# Side-chain swaps in a nanobody designed against TraM

The target is the transcriptional repressor TraM from Brucella intermedia, or possibly one domain of it.

Target sequence: MGREDLESLAVDALVEHRKLAAKAEALFGDLPEEQRNGSSPGGPAYLGYVKAMIAMHAQMTALSSLLGVLGYVPAVPEP

Starting nanobody, numbered sequentially rather than by an antibody scheme: QVQLQQSGGGLVQAGGSLRLSCAASGRFTYDYSFGWFRQAPGKEREFVGGIDFLGVIETYADSVRGRFTISRDDAKATVYLQMNSLKPEDTAVYYCATRRTTGRVENFSEADIWGQGTQVTVSS

Modelled complex:
């Protein structure tokens, strides 16, 4: 696989990371204050936030491998 | 939003070592890439080195390559600059700076948030 193709995969993965991070942040912002500060964790909304965080961090692991092979962080278009 | 608190500067003799720290506070600190910059009196602020939000890609200015090492500890939300073999020309105010996710912290215009600055003085 050439560098141009590897860079394209890394850019797509970085764009996907943006999406996953935005989802997790939105779900966090929708939580009641006591859940946002950790004093009363649990329930369906909190679980939804935790699942989004897990998905994002799992994807970050794959992205780390891609960047490790590519050797630099490519430019990603601003949304 | 993220706030940056720097520590670890001071006076050291040439050939010595210092370790600068940059503690990030706030939410989603793992999503930030970090850069170190420095400014000597009467000079423009210059890039020293950077580390991506995943901690995989490290970039260094030629003047410090081989002598300085950036690392991050996501559990402590802290970025470090280990400075070895210090020279008098390394004397400057050192700044950490950060940008949220996928960003590059390679120049001043791309950094969103700055630390307060830490003086490093290297005596001959």
């Amino acid at each position: 696989m050439g560098r141009e193709d590897l860079e394209s995969l890394a850019v797509d993965a970085l764009v996907e990371h943006r999406k996953l991070a935005a989802k997790a942040e939105a779900l966090f912002g929708d939580l009641p204050e006591e859940q946002r500060n950790g004093s009363s964790p649990g329930g369906p909304a909190y679980l939804g936030y935790v699942k989004a965080m897990i998905a994002m961090h799992a994807q970050m692991t794959a992205l780390s491998s891609l960047l490790g092979v590519l050797g630099y962080v490519p430019a990603v278009p601003e949304p | 939003q993220v706030q940056l608190q720097q520590s670890g500067g001071g006076l050291v003799q040439a050939g010595g070592s210092l370790r600068l720290s940059c503690a990030a506070s706030g939410r989603f600190t793992y999503d930030y890439s970090f850069g170190w910059f420095r400014q000597a009196p009467g000079k423009e602020r210059e890039f020293v080195g950077g580390i991506d939000f995943l901690g995989v890609i490290e970039t260094y200015a030629d003047s410090v390559r081989g002598r300085f090492t950036i690392s991050r500890d996501d559990a402590k939300a802290t970025v470090y600059l280990q400075m070895n073999s210090l020279k008098p020309e390394d004397t400057a105010v050192y700044y950490c700076a950060t940008r949220r996710t996928t960003g590059r912290v390679e120049n001043f215009s791309e950094a969103d948030i700055w630390g307060q600055g830490t003086q490093v003085t290297v005596s001959s």

All structures and outcomes here come from a structure prediction model, and real binding may differ.

## 1. F28S/G103D

In the parent sequence (the best design so far), binder Phe28 in CDR1 rests against target Glu25 and Phe28, while Gly103 in CDR3 makes no stable contact. The mutant complex is predicted to be much looser. No reliable binding mode emerges, and either swap could be responsible.

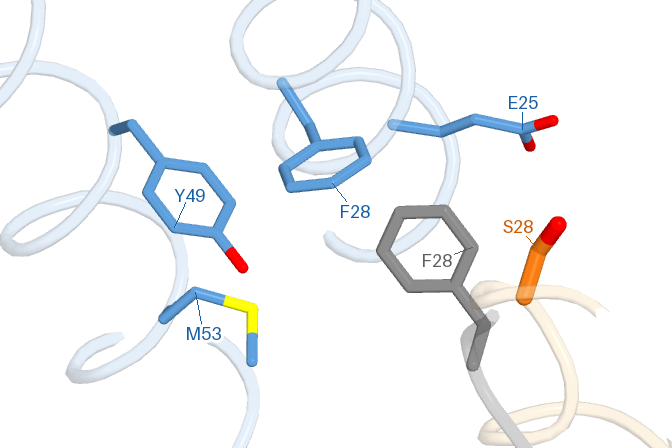
F28S near target Glu25, Phe28 and Met53, with old side chains gray, new ones orange and target residues blue. In every panel, a dashed line is a polar contact in that particular model; a bond that most other predictions lack is treated as absent in the text.

## 2. F53L/I57F/T101E/G103D

In CDR2, Phe53 touches target Leu14, His17, Met60 and Leu63, and Ile57 covers target Leu67, Gly71, Tyr72 and Val73. In CDR3, Thr101 grazes target His17 and Gly103 is free. Interaction is expected to be favoured, and this mutant becomes the parent sequence.

Leu53 keeps only target Leu14, Phe57 covers the same patch as isoleucine, and Glu101 and Asp103 approach target Val73. Binder Tyr30 gains a backbone hydrogen bond to target His17, although Asp31 loses its own and the salt bridges of binder Arg99 and Arg100 disappear. The larger ring at 57 may suit its mostly nonpolar patch, but no swap is isolated.

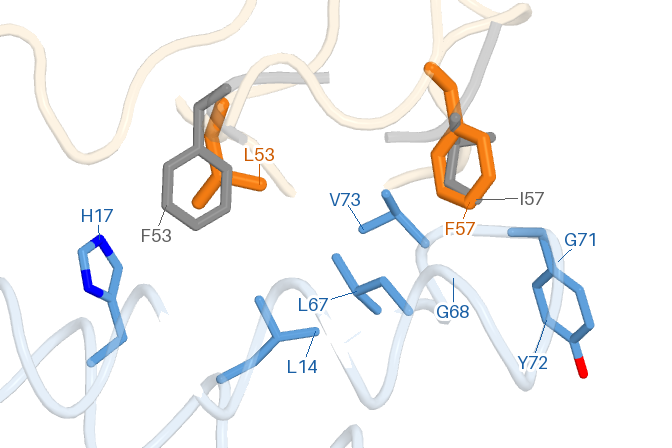
I57F and F53L beside target Leu14, His17, Leu67, Tyr72 and Val73.

## 3. D52S/F57L

Binder Asp52 lies against target Val73, and Phe57 spans target Leu67 and Gly71 to Val73. The prediction is for much weaker binding than the parent sequence. Ser52 only brushes Val73, and Leu57 keeps just Gly71 and Tyr72, suggesting that the smaller side chains leave hydrophobic surface uncovered.

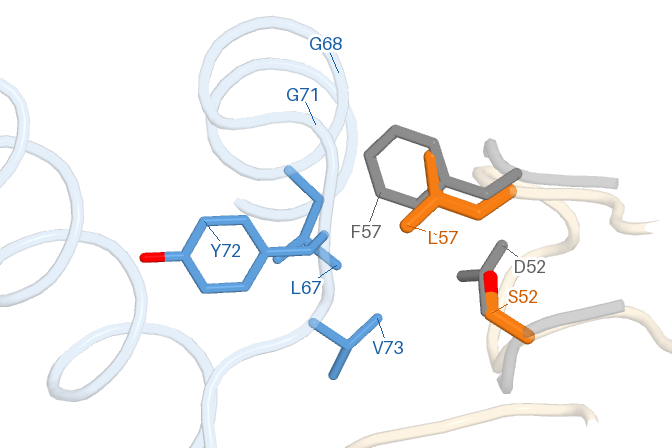
F57L and D52S with target Leu67, Gly71, Tyr72 and Val73.

## 4. D52S/L53P/V56T

Binder Asp52 contacts target Val73, Leu53 contacts target Leu14, and Val56 contacts target Ser64 and Leu67. The modelled complex is far looser, with no dependable placement. Proline may distort CDR2, and threonine brings a hydroxyl to a partly nonpolar site.

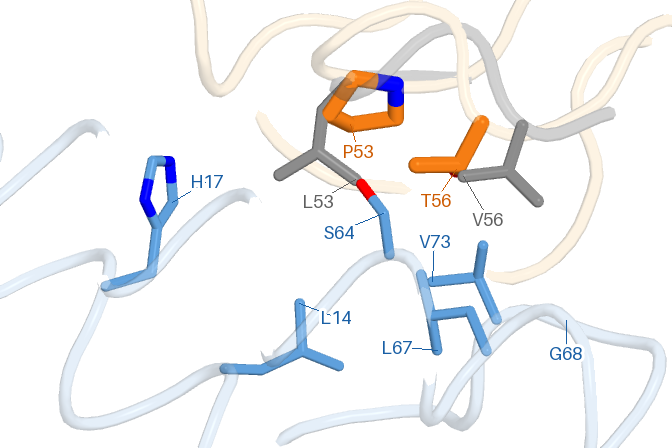
V56T and L53P, overlaid on the parent's pose, near target Leu14, Ser64 and Leu67.

## 5. Y30G/F57L/R104H

Binder Tyr30 lies across target Met53, Met56, His57 and Met60, with its backbone bonded to target His17. Phe57 covers the target's Tyr72 patch, and Arg104 has no lasting contact. Interaction is predicted to be strongly disfavoured. The model cannot place the binder confidently, plausibly because two aromatic anchors go at once.

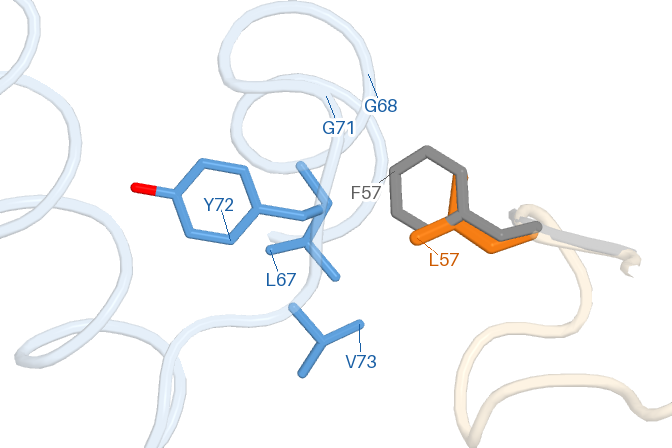
F57L, overlaid on the parent's pose, near target Leu67, Tyr72 and Val73.

## 6. F28S/F57I

Binder Phe28 now touches target Ala21, Ala24, Glu25, Met53 and Met56, while Phe57 sits on the Tyr72 patch. This mutant is predicted to bind less tightly than the parent sequence. Ser28 forms a backbone hydrogen bond to target Glu25. Ile57 misses target Leu67 and Val73, which may explain the decline, although it reached both in the starting design.

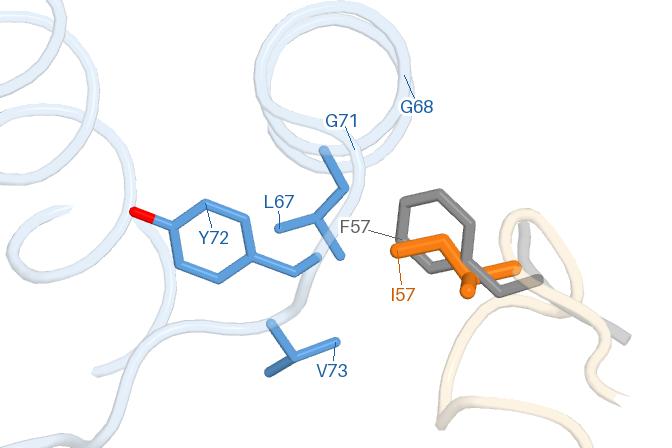
F57I against target Leu67, Gly71, Tyr72 and Val73.

## 7. F28S/D31T

Binder Phe28 has the same contacts, and neighbouring Asp31 skims target His17 and Arg18. The complex is predicted to be tighter, and these swaps are carried forward.

Ser28 again bonds to target Glu25, while Thr31 lightly touches target His17, Arg18 and Ala21. The ring at 28 thus appears dispensable in this background, which points to F57I as the likelier liability in mutant 6.

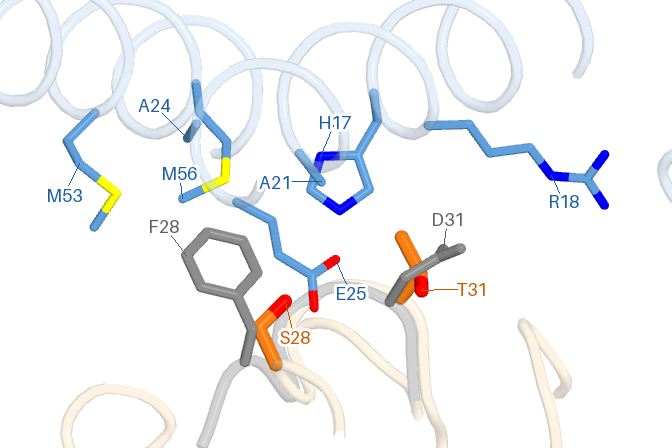
F28S and D31T with target His17, Arg18, Ala21 and Glu25.

## 8. Y30Q/D52M/L53F/R100S

Binder Tyr30 occupies the target's methionine-rich patch, Asp52 and Leu53 touch target Val73, and Leu53 also meets target Leu14. Binder Arg100 lies against the like-charged target Arg18. Interaction is expected to be heavily disfavoured, and no credible pose results. Any relief of repulsion may be outweighed by placing polar glutamine among methionines.

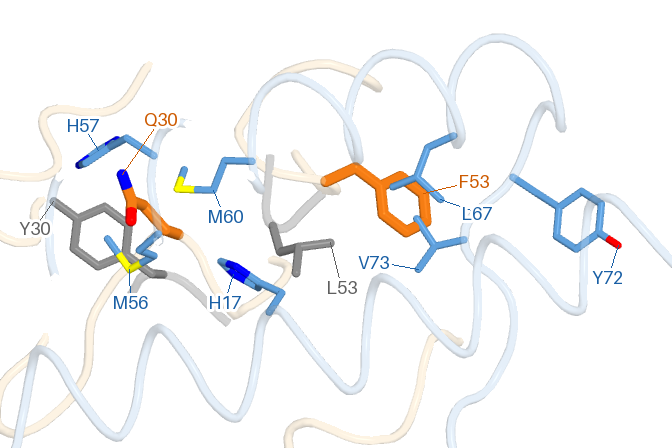
L53F and Y30Q, overlaid on the parent's pose, near target His17, Met56, Met60 and Val73.

## 9. R27F/Y30L/F57L

Binder Arg27 forms a salt bridge with target Glu25, while Tyr30 and Phe57 hold their respective patches. Predicted binding falls far below that of the parent sequence. The pose becomes uncertain, perhaps because a charge pair is lost and leucine lacks the broad face of either ring.

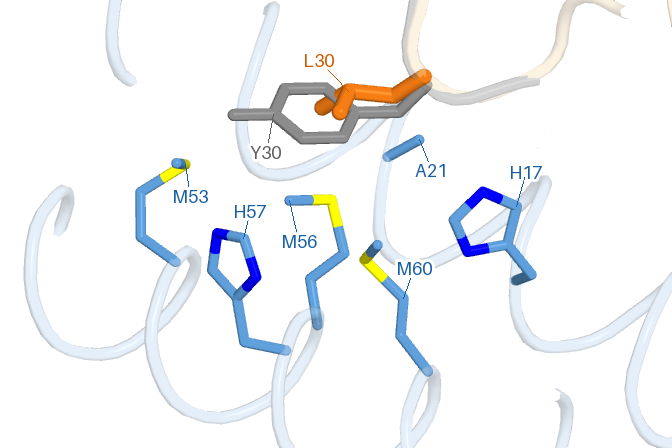
Y30L among target His17, Met53, Met56, His57 and Met60.

## 10. R27S/S28V/L53A/T102H

Binder Arg27 and Ser28 both engage target Glu25. Leu53 touches target Leu14 and Val73, and Thr102 grazes the latter. The computed complex is much looser and has no settled arrangement. Serine cannot replace the salt bridge and alanine offers little hydrophobic reach, so several losses may combine.

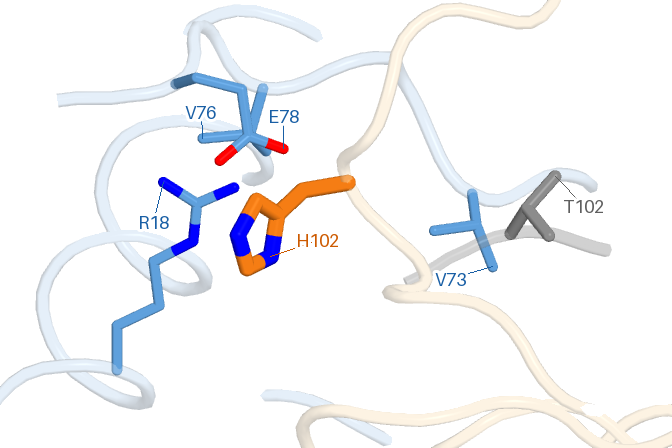
T102H, overlaid on the parent's pose, near target Arg18, Val73 and Val76.

## 11. T102S/V105L/S109A

In CDR3, Thr102 skims target Val73, while Val105 and Ser109 make no consistent contact. Interaction is predicted to be favoured, making this the parent sequence.

The replacements behave much as before, but binder Leu54 gains target Leu67. The swapped residues' contacts do not explain the improvement, which could reflect a subtle change in loop shape.

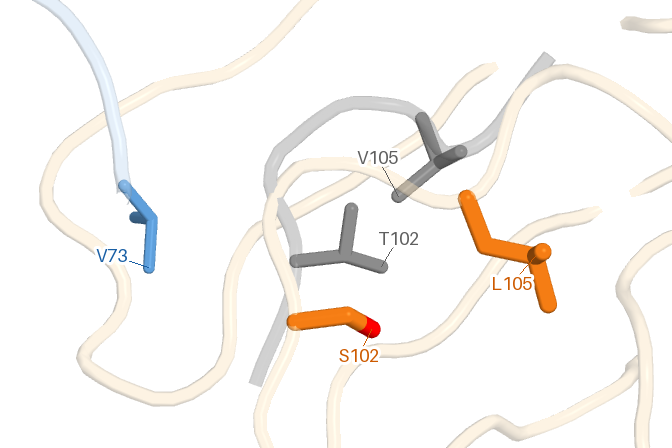
T102S and V105L, shown with target Val73.

## 12. Y30L/D103F

Binder Tyr30 covers the methionine-rich patch, and Asp103 now rests on target Val73 and hydrogen-bonds to its backbone. The model predicts far weaker binding and finds no reliable pose. Leucine probably covers less of the patch, and phenylalanine's side chain cannot make the hydrogen bond.

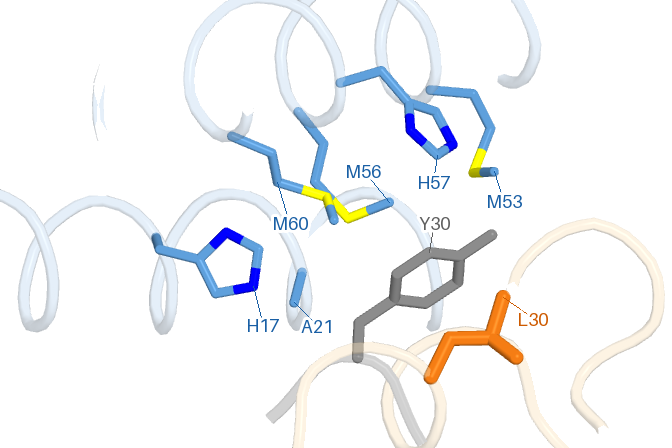
Y30L beside target Met53, Met56, His57 and Met60.

## 13. S28G/D103K

Binder Ser28 makes a backbone hydrogen bond to target Glu25, and Asp103 bonds to target Val73. The complex is expected to be far looser than with the parent sequence.

Gly28 loses steady contact, and Lys103 only brushes target Val73 and Ala75. Binder Arg27 also loses its salt bridge, and Leu53 and Leu54 lose some packing. Glycine may make CDR1 too flexible, while lysine cannot accept a hydrogen bond as aspartate does.

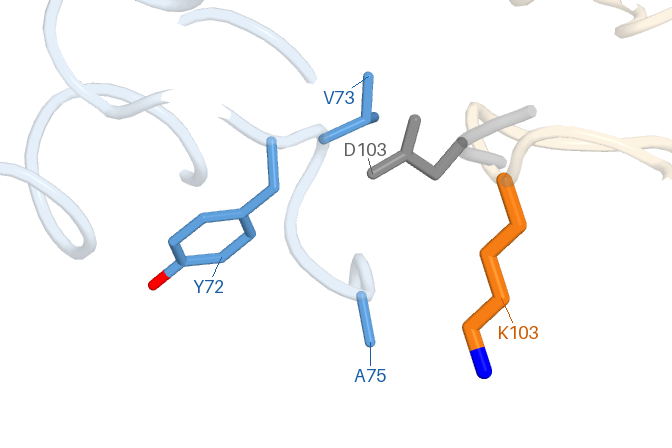
D103K near target Tyr72, Val73 and Ala75.

## 14. F57T/E101D

Binder Phe57 covers the Tyr72 patch, and Glu101 now forms a salt bridge with target Arg18. Interaction is predicted to be strongly disfavoured, with the binder's position unresolved. Threonine offers little nonpolar surface, and aspartate keeps the charge but may be too short.

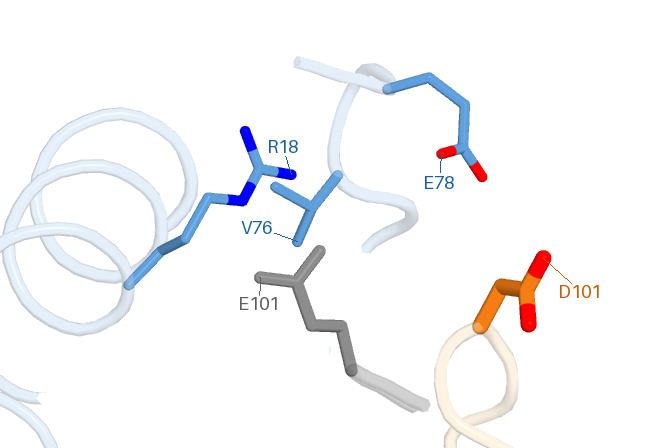
E101D, overlaid on the parent's pose, near target Arg18, Val76 and Glu78.

## 15. S28F/L53F

Binder Ser28 bonds to target Glu25, and Leu53 touches target Leu14 and Val73. Restoring both starting residues gives much weaker predicted binding.

Phe28 regains its broad packing and Phe53 adds target His17 and Leu63, yet binder Arg27 loses its salt bridge and Leu54 leaves target Leu67. The bulky rings may displace neighbouring interactions, so extra contact need not help.

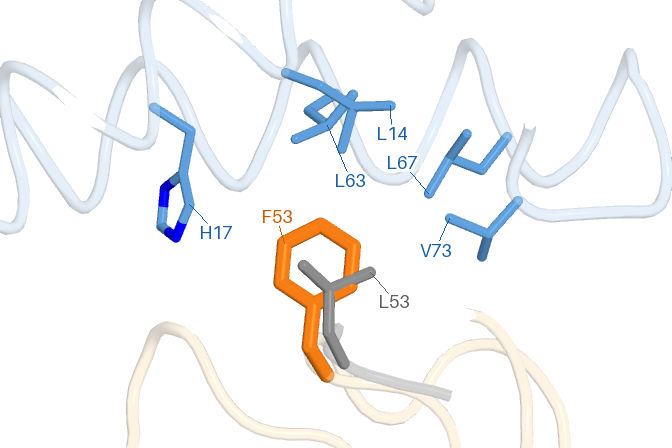
L53F among target Leu14, His17, Leu63 and Val73.

## 16. V56T/E101N/D103R

Binder Val56 lies on target Ser64 and Leu67, Glu101 pairs with target Arg18, and Asp103 bonds to target Val73. The modelled complex is far looser.

Thr56 hydrogen-bonds to Ser64 but leaves Leu67, Asn101 disengages, and Arg103 merely grazes target Val73 to Ala75. The new bond apparently cannot offset the lost packing and acidic contacts.

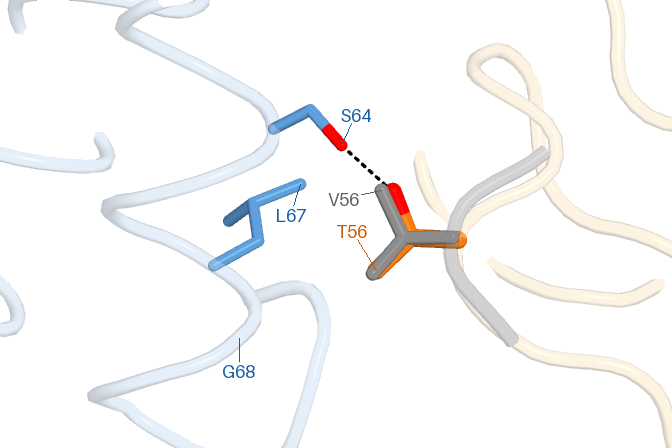
V56T beside target Ser64, Leu67 and Gly68.

## 17. S28T/E101N/D103G/L105I

Binder Ser28, Glu101 and Asp103 make polar contacts with target Glu25, Arg18 and Val73 respectively, while Leu105 is free. Interaction is expected to be sharply disfavoured.

Thr28 touches Glu25 without the hydrogen bond, and binder Arg27 loses its salt bridge. Asn101 hydrogen-bonds to Arg18, Gly103 scarcely reaches Val73, and Ile105 stays free. Neutral residues seem poor substitutes for the two carboxylates, though the CDR1 losses may also contribute.

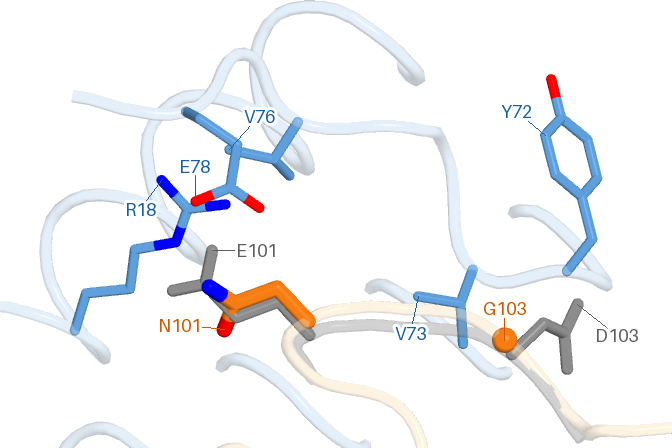
E101N and D103G near target Arg18, Tyr72 and Val73.

## 18. L54R/F57T

Binder Leu54 nestles against target Leu63 and Leu67, next to the patch under Phe57. Binding is predicted to be far weaker, and no trustworthy pose remains. A charged and a small polar side chain probably both mismatch this hydrophobic surface.

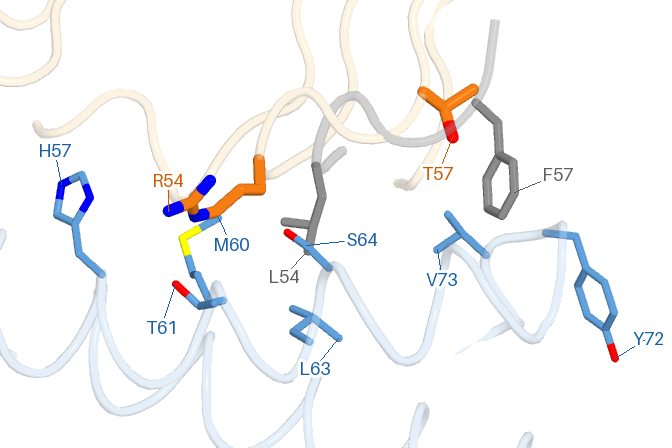
L54R and F57T, overlaid on the parent's pose, near target Met60, Leu63, Tyr72 and Val73.

## The best design and the target's preferences

Mutant 11 is the best overall, with a confidently modelled interface and much tighter predicted binding than the start. It carries F28S/D31T/F53L/I57F/T101E/T102S/G103D/V105L/S109A.

Final sequence: QVQLQQSGGGLVQAGGSLRLSCAASGRSTYTYSFGWFRQAPGKEREFVGGIDLLGVFETYADSVRGRFTISRDDAKATVYLQMNSLKPEDTAVYYCATRRESDRLENFAEADIWGQGTQVTVSS

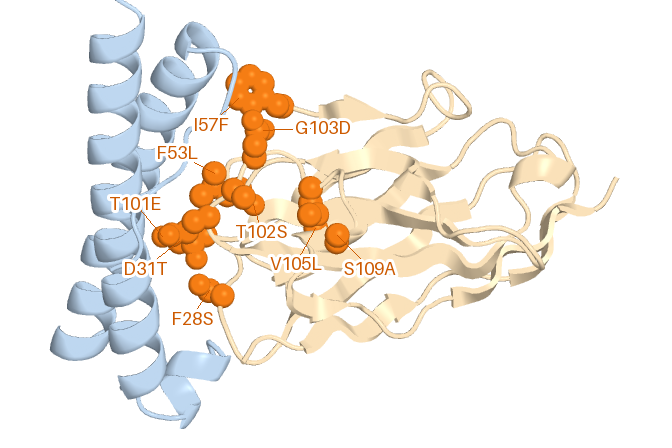
The final complex, with the target pale blue, the binder pale orange and side chains that differ from the start as orange spheres.

Because no swap was tested alone, preferences at single positions are inferences. The predictions favour two aromatic anchors on the binder: Tyr30 on target Met53, Met56, His57 and Met60, and Phe57 on target Leu67 and Gly71 to Val73. Medium-sized aliphatic residues, binder Leu53, Leu54 and Val56, suit the target's Leu14, Leu63 and Leu67, with binder Asp52 alongside target Val73.

Around this core, the predictions favour specific polar partners: binder Arg27 and a small Ser28 for target Glu25, binder Glu101 for target Arg18, and binder Asp103 for the backbone of target Val73. They argue against shrinking either anchor, adding polar groups at 54 or 56, restoring both rings at 28 and 53, and removing the negative charge at 101 or 103.